The target is a DUF3168 domain-containing protein from Lichenihabitans psoromatis.

Target sequence: MIEPTYALQVAMTAALKAGQGVGAPLFDRVPVTTPDPYVSLGDHRFVPAAADCLDRLGAVHSTLHVFSTAYGSKEARAIAGAIIDRLDHAVIDLGPDWGAIEIAFTGSRIVPEPDGKTSHVVITFTTLLDPA

Starting minibinder: QHLSRRELGKALFRQFRRDGADAESARAVVLEAVRVMRQAKGPVTVRVTLELPDGRVVTHDVDYNPAFG

Folding the sequences together gives this model.
Amino acid sequence: MIEPTYALQVAMTAALKAGQGVGAPLFDRVPVTTPDPYVSLGDHRFVPAAADCLDRLGAVHSTLHVFSTAYGSKEARAIAGAIIDRLDHAVIDLGPDWGAIEIAFTGSRIVPEPDGKTSHVVITFTTLLDPA
Amino acid sequence: QHLSRRELGKALFRQFRRDGADAESARAVVLEAVRVMRQAKGPVTVRVTLELPDGRVVTHDVDYNPAFG
Repeated sequence: MIEPTYALQVAMTAALKAGQGVGAPLFDRVPVTTPDPYVSLGDHRFVPAAADCLDRLGAVHSTLHVFSTAYGSKEARAIAGAIIDRLDHAVIDLGPDWGAIEIAFTGSRIVPEPDGKTSHVVITFTTLLDPA
Repeated sequence: QHLSRRELGKALFRQFRRDGADAESARAVVLEAVRVMRQAKGPVTVRVTLELPDGRVVTHDVDYNPAFG
């Protein structure tokens, strides 16, 4: 059985890359010299539904980050909107080991960056998981 | 009428959200319903009840057959 947050990351990446994409490349781990704009999507936390965790039912809380140095926040917000449109309530295929019951957008916020130039949007989702 | 447990869980989640349940409460009760469905050995009806923030109590029944997932 594949680790559930990895299976989810693969499925989310596929949904975000489909068609015209979201307007920026996606990274699990962002290379040091990465030009903006870009999206980081490597942050997932699985929380089991039951204290005993015997059936591995639970939720994954995912955090995505959008970075842009375009003037103002318009580019970062547009990329974030495209991410939300593609993932919120989406039908996603996690492969043979896991099923997604539902994925839902739970919030977004703009984070001030020390350089005063970078727009940084944080976007969160929660996905209910059911093992095979 | 031939819905898998995941399709039933999705429908329940969305229905409780339409009823006005907060997301955390809806998630918790749906995961518990899915747990019951995973344990079923044959066709069952799962009755799910949740108190809404406004004090109303809503109940939904799902008919689940493990033969369909």

None of these binders has been made or tested; all structures and binding effects are predictions.

The first candidate applies R5N+R27W+R38G to the starting binder, our initial template. Arg5 and Arg38 form salt bridges with the target's Asp130, while Arg27 lies against its Thr126 and Leu128. According to the prediction, these mutations make the binder far worse at holding the target. No reliable placement emerges. Lost charge pairing could be responsible, as could the bulky tryptophan or a helix-loosening glycine.

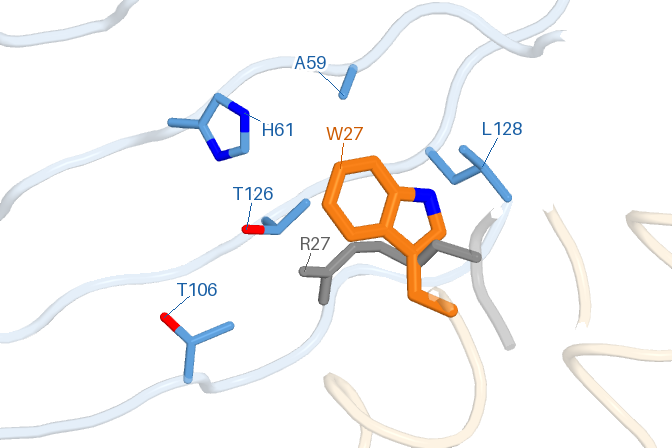
R27W near the target's Thr126 and Leu128, with the old side chain gray, the new one orange and target residues blue. In every panel, a dashed line is a polar contact in that particular model; a bond that most other predictions lack is treated as absent in the text.

Next comes R14A+L31F+R35Q. The binder's Arg14 and Arg35 pair with the target's Glu102 and Asp55, and Leu31 rests on its Ala49, Gly58 and Leu128. On this prediction, the combination would make binding much weaker. The binder's position becomes uncertain. Neither alanine nor glutamine can form a salt bridge, and phenylalanine may fit the leucine's site poorly.

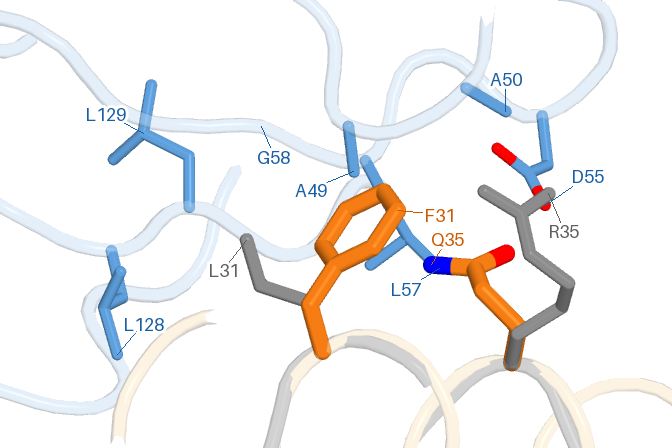
L31F and R35Q, overlaid on the template's pose, near the target's Asp55, Leu57 and Leu128.

R5K+K10R+R14Q alters the first helix. Arg5 pairs with the target's Asp130, Lys10 touches its Ile101 and Glu102, and Arg14 bonds to Glu102 and the His89 backbone. Here the mutations raise predicted binding, and this candidate becomes the template. Lys5 keeps its salt bridge, and Gln14 hydrogen-bonds to Glu102. Arg10 takes over the charge pairing with Glu102 and also bonds to the Ile101 backbone. Arginine's branched tip can serve several partners at once, which may explain the gain, though no mutation is tested alone.

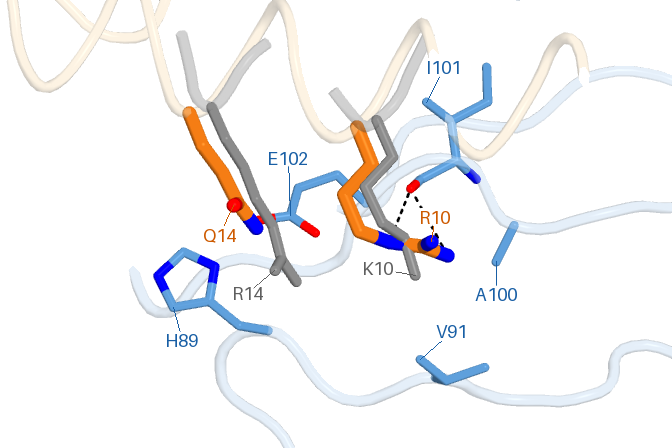
K10R and R14Q near the target's His89, Ile101 and Glu102.

In R6S+L31R, the binder gives up Arg6, which pairs with the target's Asp130 and bonds to its Pro131 backbone, and Leu31, which covers Ala49, Gly58 and Leu128. The prediction makes this binder far worse at holding the target, with no dependable docking arrangement. Serine is probably too short to stand in for arginine, and Arg31 would bring a charge to a nonpolar patch.

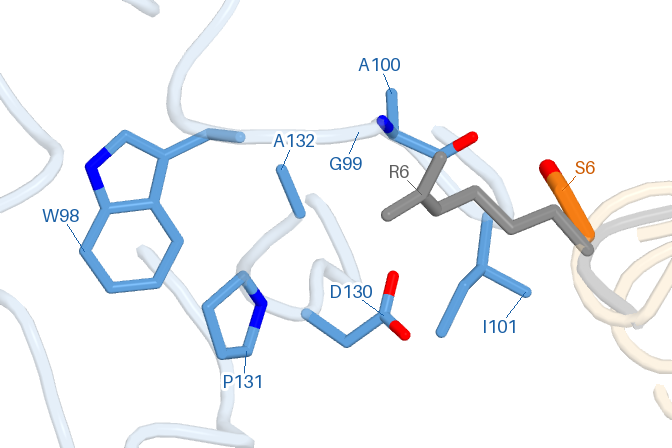
R6S, overlaid on the template's pose, near the target's Asp130 and Pro131.

R10K+R27A+E32A changes Arg10, bonded to the target's Ile101 and Glu102, and Arg27, which meets its Thr126 and Leu128. The binder's Glu32 has no lasting partner on the target. As modelled, binding would be much weaker. The binder shifts, Lys10 only touches Ile101, and Ala27 just grazes the surface. Lys5 also trades the target's Asp130 for Asp55. Losing Arg10's polar bonds is a plausible cause, although the shift complicates any assignment of blame.

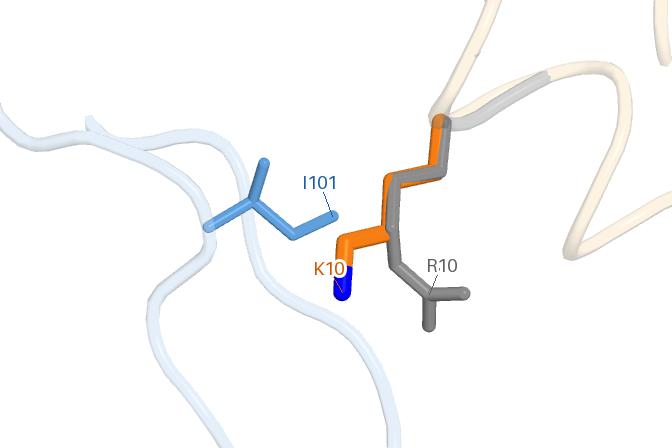
R10K beside the target's Ile101, with the old binder overlaid on the new pose.

E7M+R10K+P43R combines the same replacement of Arg10, the partner of the target's Ile101 and Glu102, with mutations at two binder positions that make no steady contact. Here predicted binding drops sharply. Lys10 keeps the Glu102 salt bridge but bonds to the backbone of the target's His89 instead of Ile101. Charge alone may therefore be insufficient at position 10. Met7 and Arg43 stay off the target, but could affect the binder's own fold.

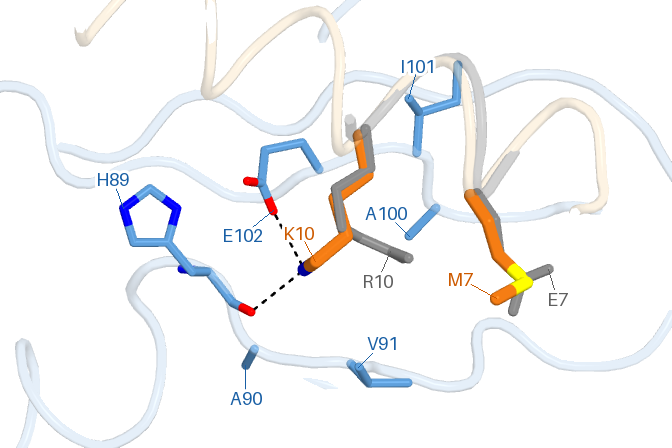
R10K and E7M near the target's His89, Ile101 and Glu102.

K5D+R35N replaces two positive binder residues: Lys5, paired with the target's Asp130, and Arg35, paired with its Asp55 and lying along Leu57. According to the prediction, the binder becomes much worse at holding the target, and its placement is unresolved. Asp5 would face a like charge, while asparagine lacks both the reach and the charge of arginine.

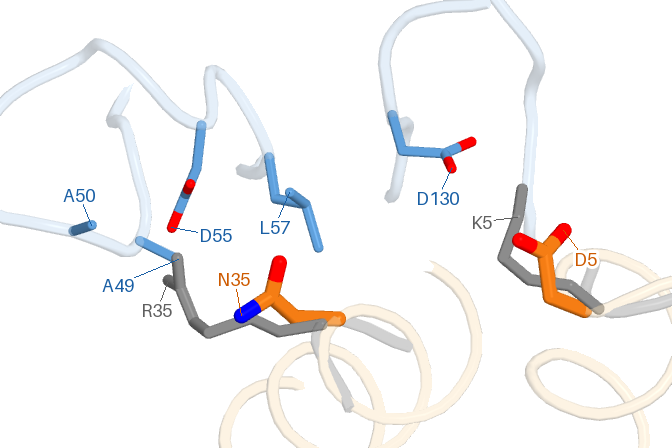
R35N and K5D, overlaid on the template's pose, near the target's Asp55, Leu57 and Asp130.

R6M+R10K+R35K replaces the arginines that pair with the target's Asp130, Glu102 and Asp55, respectively. On this prediction, binding would be far weaker. The model settles on no clear complex. Methionine offers length without charge, and the lysines offer charge with less versatile hydrogen bonding, so several anchors may loosen together.

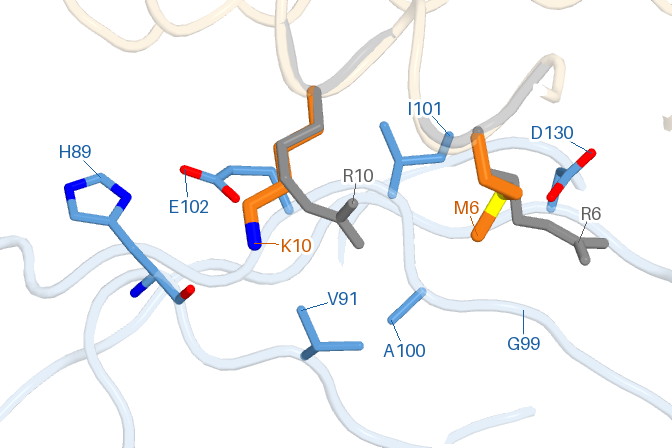
R6M and R10K, overlaid on the template's pose, near the target's Ile101, Glu102 and Asp130.

R6L+L31W+R35W puts hydrophobic side chains in place of the binder's partners for Asp130 and Asp55, and enlarges Leu31 over the target's Ala49, Gly58 and Leu128. Here the mutations greatly lower computed binding, leaving no trustworthy pose. Extra nonpolar surface probably cannot replace salt bridges at acidic sites, and the tryptophans may crowd the interface.

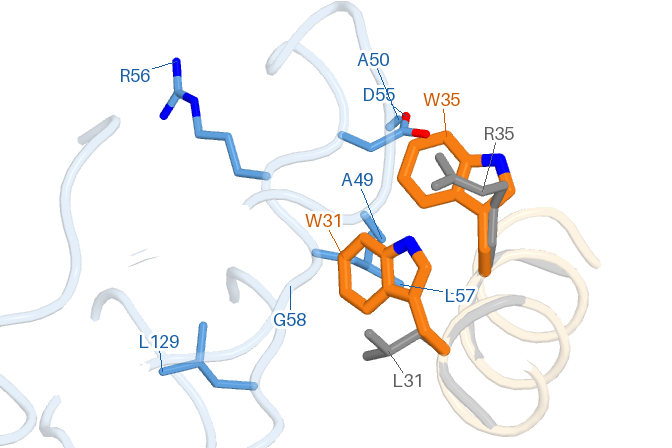
L31W and R35W, overlaid on the template's pose, near the target's Ala49, Asp55 and Leu57.

F13D+V62L changes Phe13, which leans on the target's Glu102, and Val62, a binder strand residue with no regular target contact. The predicted binder is far worse at holding the target and cannot be placed with confidence. Aspartate would remove a broad ring and set a negative charge beside Glu102, though Leu62 might also disturb the fold.

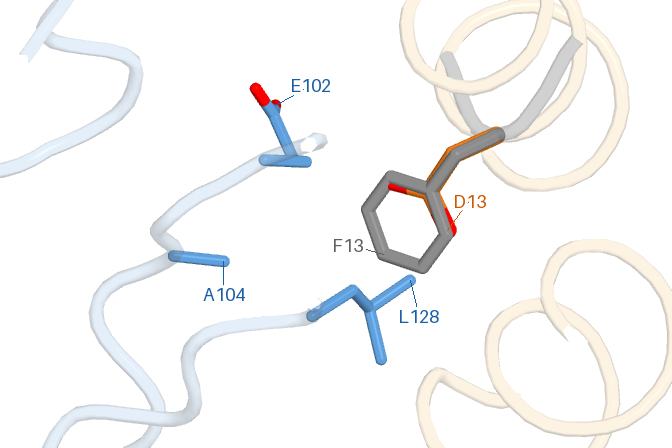
F13D, overlaid on the template's pose, near the target's Glu102, Ala104 and Leu128.

In F13Y+V34I+R38M, Phe13 starts against the target's Glu102, Val34 against its Leu57, Ile101 and Asp130, and Arg38 bonded to Asp130 and the Pro131 backbone. On this prediction, the trio would make binding much weaker, with the docking left in doubt. Methionine cannot reproduce arginine's polar bonds, and even an added hydroxyl or methyl group may be too much in a close fit.

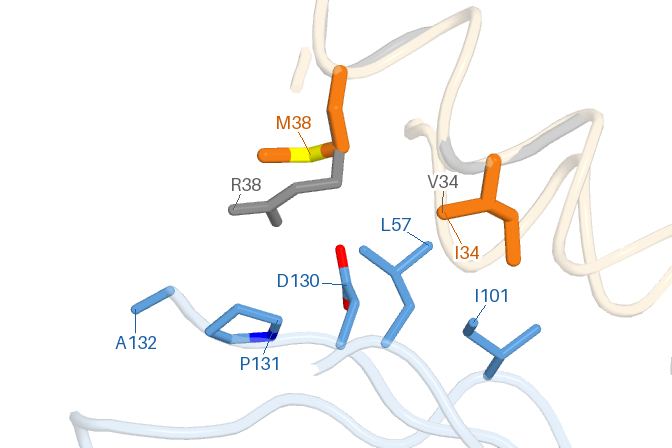
R38M and V34I, overlaid on the template's pose, near the target's Leu57, Asp130 and Pro131.

R6Q+L31I+R38H replaces both arginines that hold the target's Asp130 and Pro131, and reshapes Leu31 beside its Leu128. Here predicted binding falls steeply, and no convincing arrangement appears. Glutamine and histidine can donate hydrogen bonds, but both are shorter than arginine and neither is reliably charged, which probably suits Asp130 poorly.

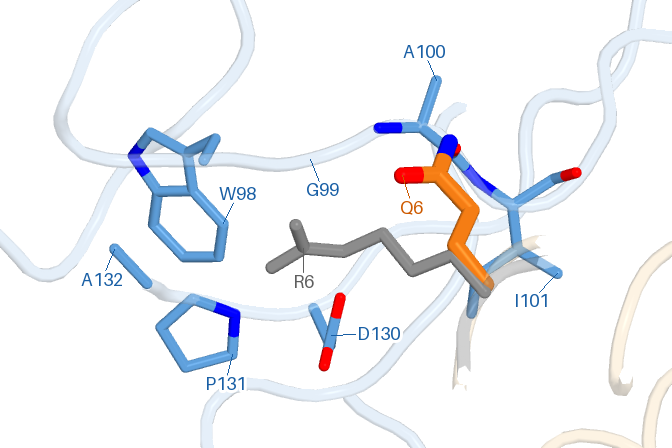
R6Q, overlaid on the template's pose, near the target's Ile101, Asp130 and Pro131.

K5R+G9A+Q14R restores two starting arginines and adds a methyl group at position 9. In the template, Lys5 pairs with the target's Asp130, Gly9 skims its Ile101, and Gln14 bonds to Glu102. According to the prediction, the binder becomes worse at holding the target. Arg5 keeps the salt bridge, Arg14 regains its bonds to Glu102 and His89, and Ala9 touches Ile101. However, the binder's Arg6 and Val34 lose touch with Ile101, and Val30 with Leu128. The methyl may nudge its neighbors away, but the contacts do not settle the cause.

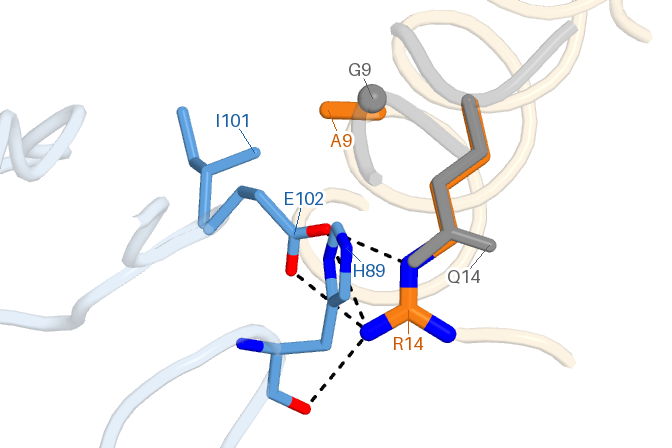
Q14R and G9A near the target's His89, Ile101 and Glu102.

L31V+R35K+R38D works along the second helix, where Leu31 meets the target's Leu128, Arg35 its Asp55 and Arg38 its Asp130. As modelled, binding would be far weaker, without a well-defined pose. Valine may leave a gap over the nonpolar patch, and Asp38 would replace attraction to Asp130 with repulsion.

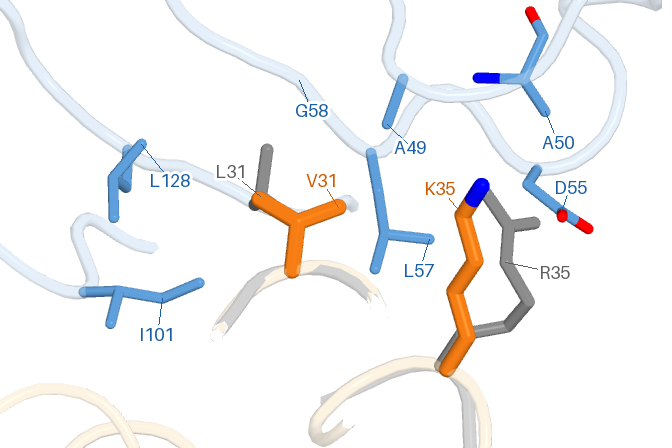
L31V and R35K, overlaid on the template's pose, near the target's Ala49, Asp55 and Leu128.

L31E+V34I changes two nonpolar binder residues, Leu31 over the target's Ala49, Gly58 and Leu128, and Val34 against its Leu57, Ile101 and Asp130. Here the pair strongly lowers predicted binding, and the binder finds no definite seat. Burying glutamate without a partner is costly, making it the likelier culprit, although Ile34 may contribute.

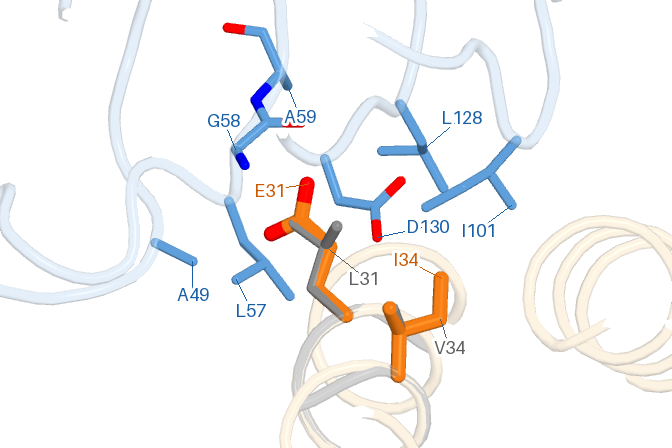
L31E and V34I, overlaid on the template's pose, near the target's Leu57, Ile101 and Leu128.

A23S+R27A changes Ala23, which has no steady target contact, and Arg27, which lies across the target's Thr126 and Leu128. According to the prediction, the binder becomes better at holding the target, so this is the new template. Ser23 hydrogen-bonds to Thr126, and Ala27 sits against Leu128, which the binder's Phe13 now reaches too. Lys5 and Arg38 lose their salt bridges to Asp130. Small side chains may let the helix settle closer. R27A also appeared in an earlier candidate that fared badly, so its value probably depends on the accompanying mutations.

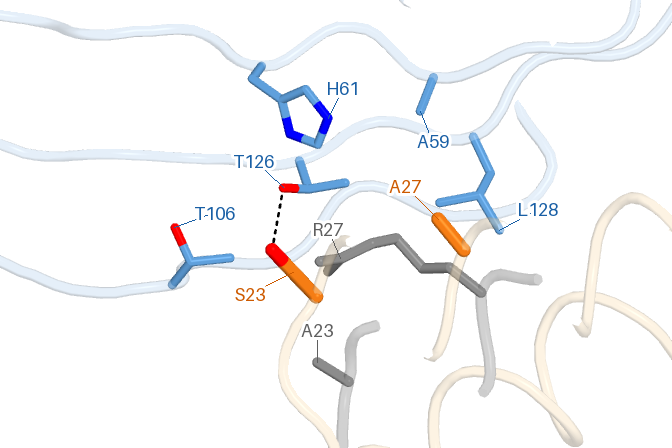
R27A and A23S near the target's His61, Thr126 and Leu128.

R6V+F13L replaces Arg6, bonded to the target's Asp130 and Pro131, and Phe13, now touching its Glu102 and Leu128. On this prediction, binding would be much weaker, and the complex is no longer reliably modelled. Valine removes the remaining salt bridge to Asp130, and leucine may not span the surface that the ring covers.

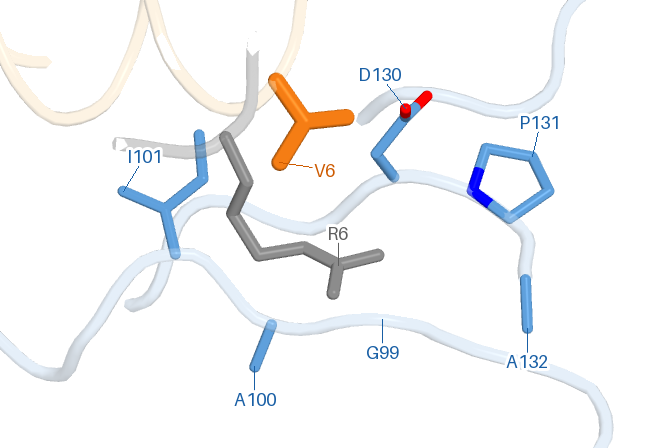
R6V near the target's Ile101, Asp130 and Pro131.

The best design carries R5K+K10R+R14Q+A23S+R27A. It is predicted to bind far better than the starting binder, with a confidently modelled interface.

Final sequence: QHLSKRELGRALFQQFRRDGADSESAAAVVLEAVRVMRQAKGPVTVRVTLELPDGRVVTHDVDYNPAFG

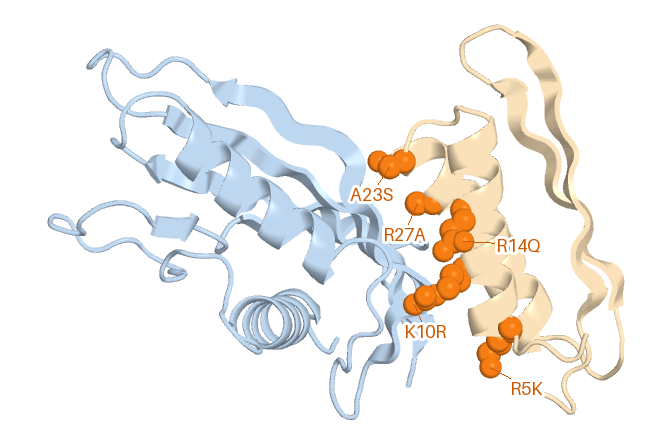
The final complex, with the target pale blue, the binder pale orange and the side chains that differ from the start as orange spheres.

Against this target, the predictions favor two helices that combine polar anchors with a closely fitted nonpolar center. On the binder's first helix, they favor arginine at position 6, for the target's Asp130 and Pro131 backbone, and at position 10, for its Glu102 and Ile101 backbone. Phenylalanine at 13 spans the target's Glu102 and Leu128, and neutral glutamine at 14 suffices to hydrogen-bond to Glu102.

On the second helix, the favored pairing is a small hydrogen-bonding serine at 23, facing the target's Thr126, with alanine at 27. The binder's Ala27, Val30 and Leu31 gather around the target's Leu128, and Val34 meets its Ile101. The unmutated Glu24 pairs with the target's Arg45. Arg35 and Arg38 end up lying against the target's Leu57 without their original salt bridges, so their length may matter as well as their charge.

The predictions disfavor acidic side chains facing Asp130 or Glu102, charged or differently shaped residues in place of Leu31, and shorter substitutes for the arginines at 6, 10, 35 and 38. Because every candidate combines mutations, these preferences are better supported as a pattern than at any single position.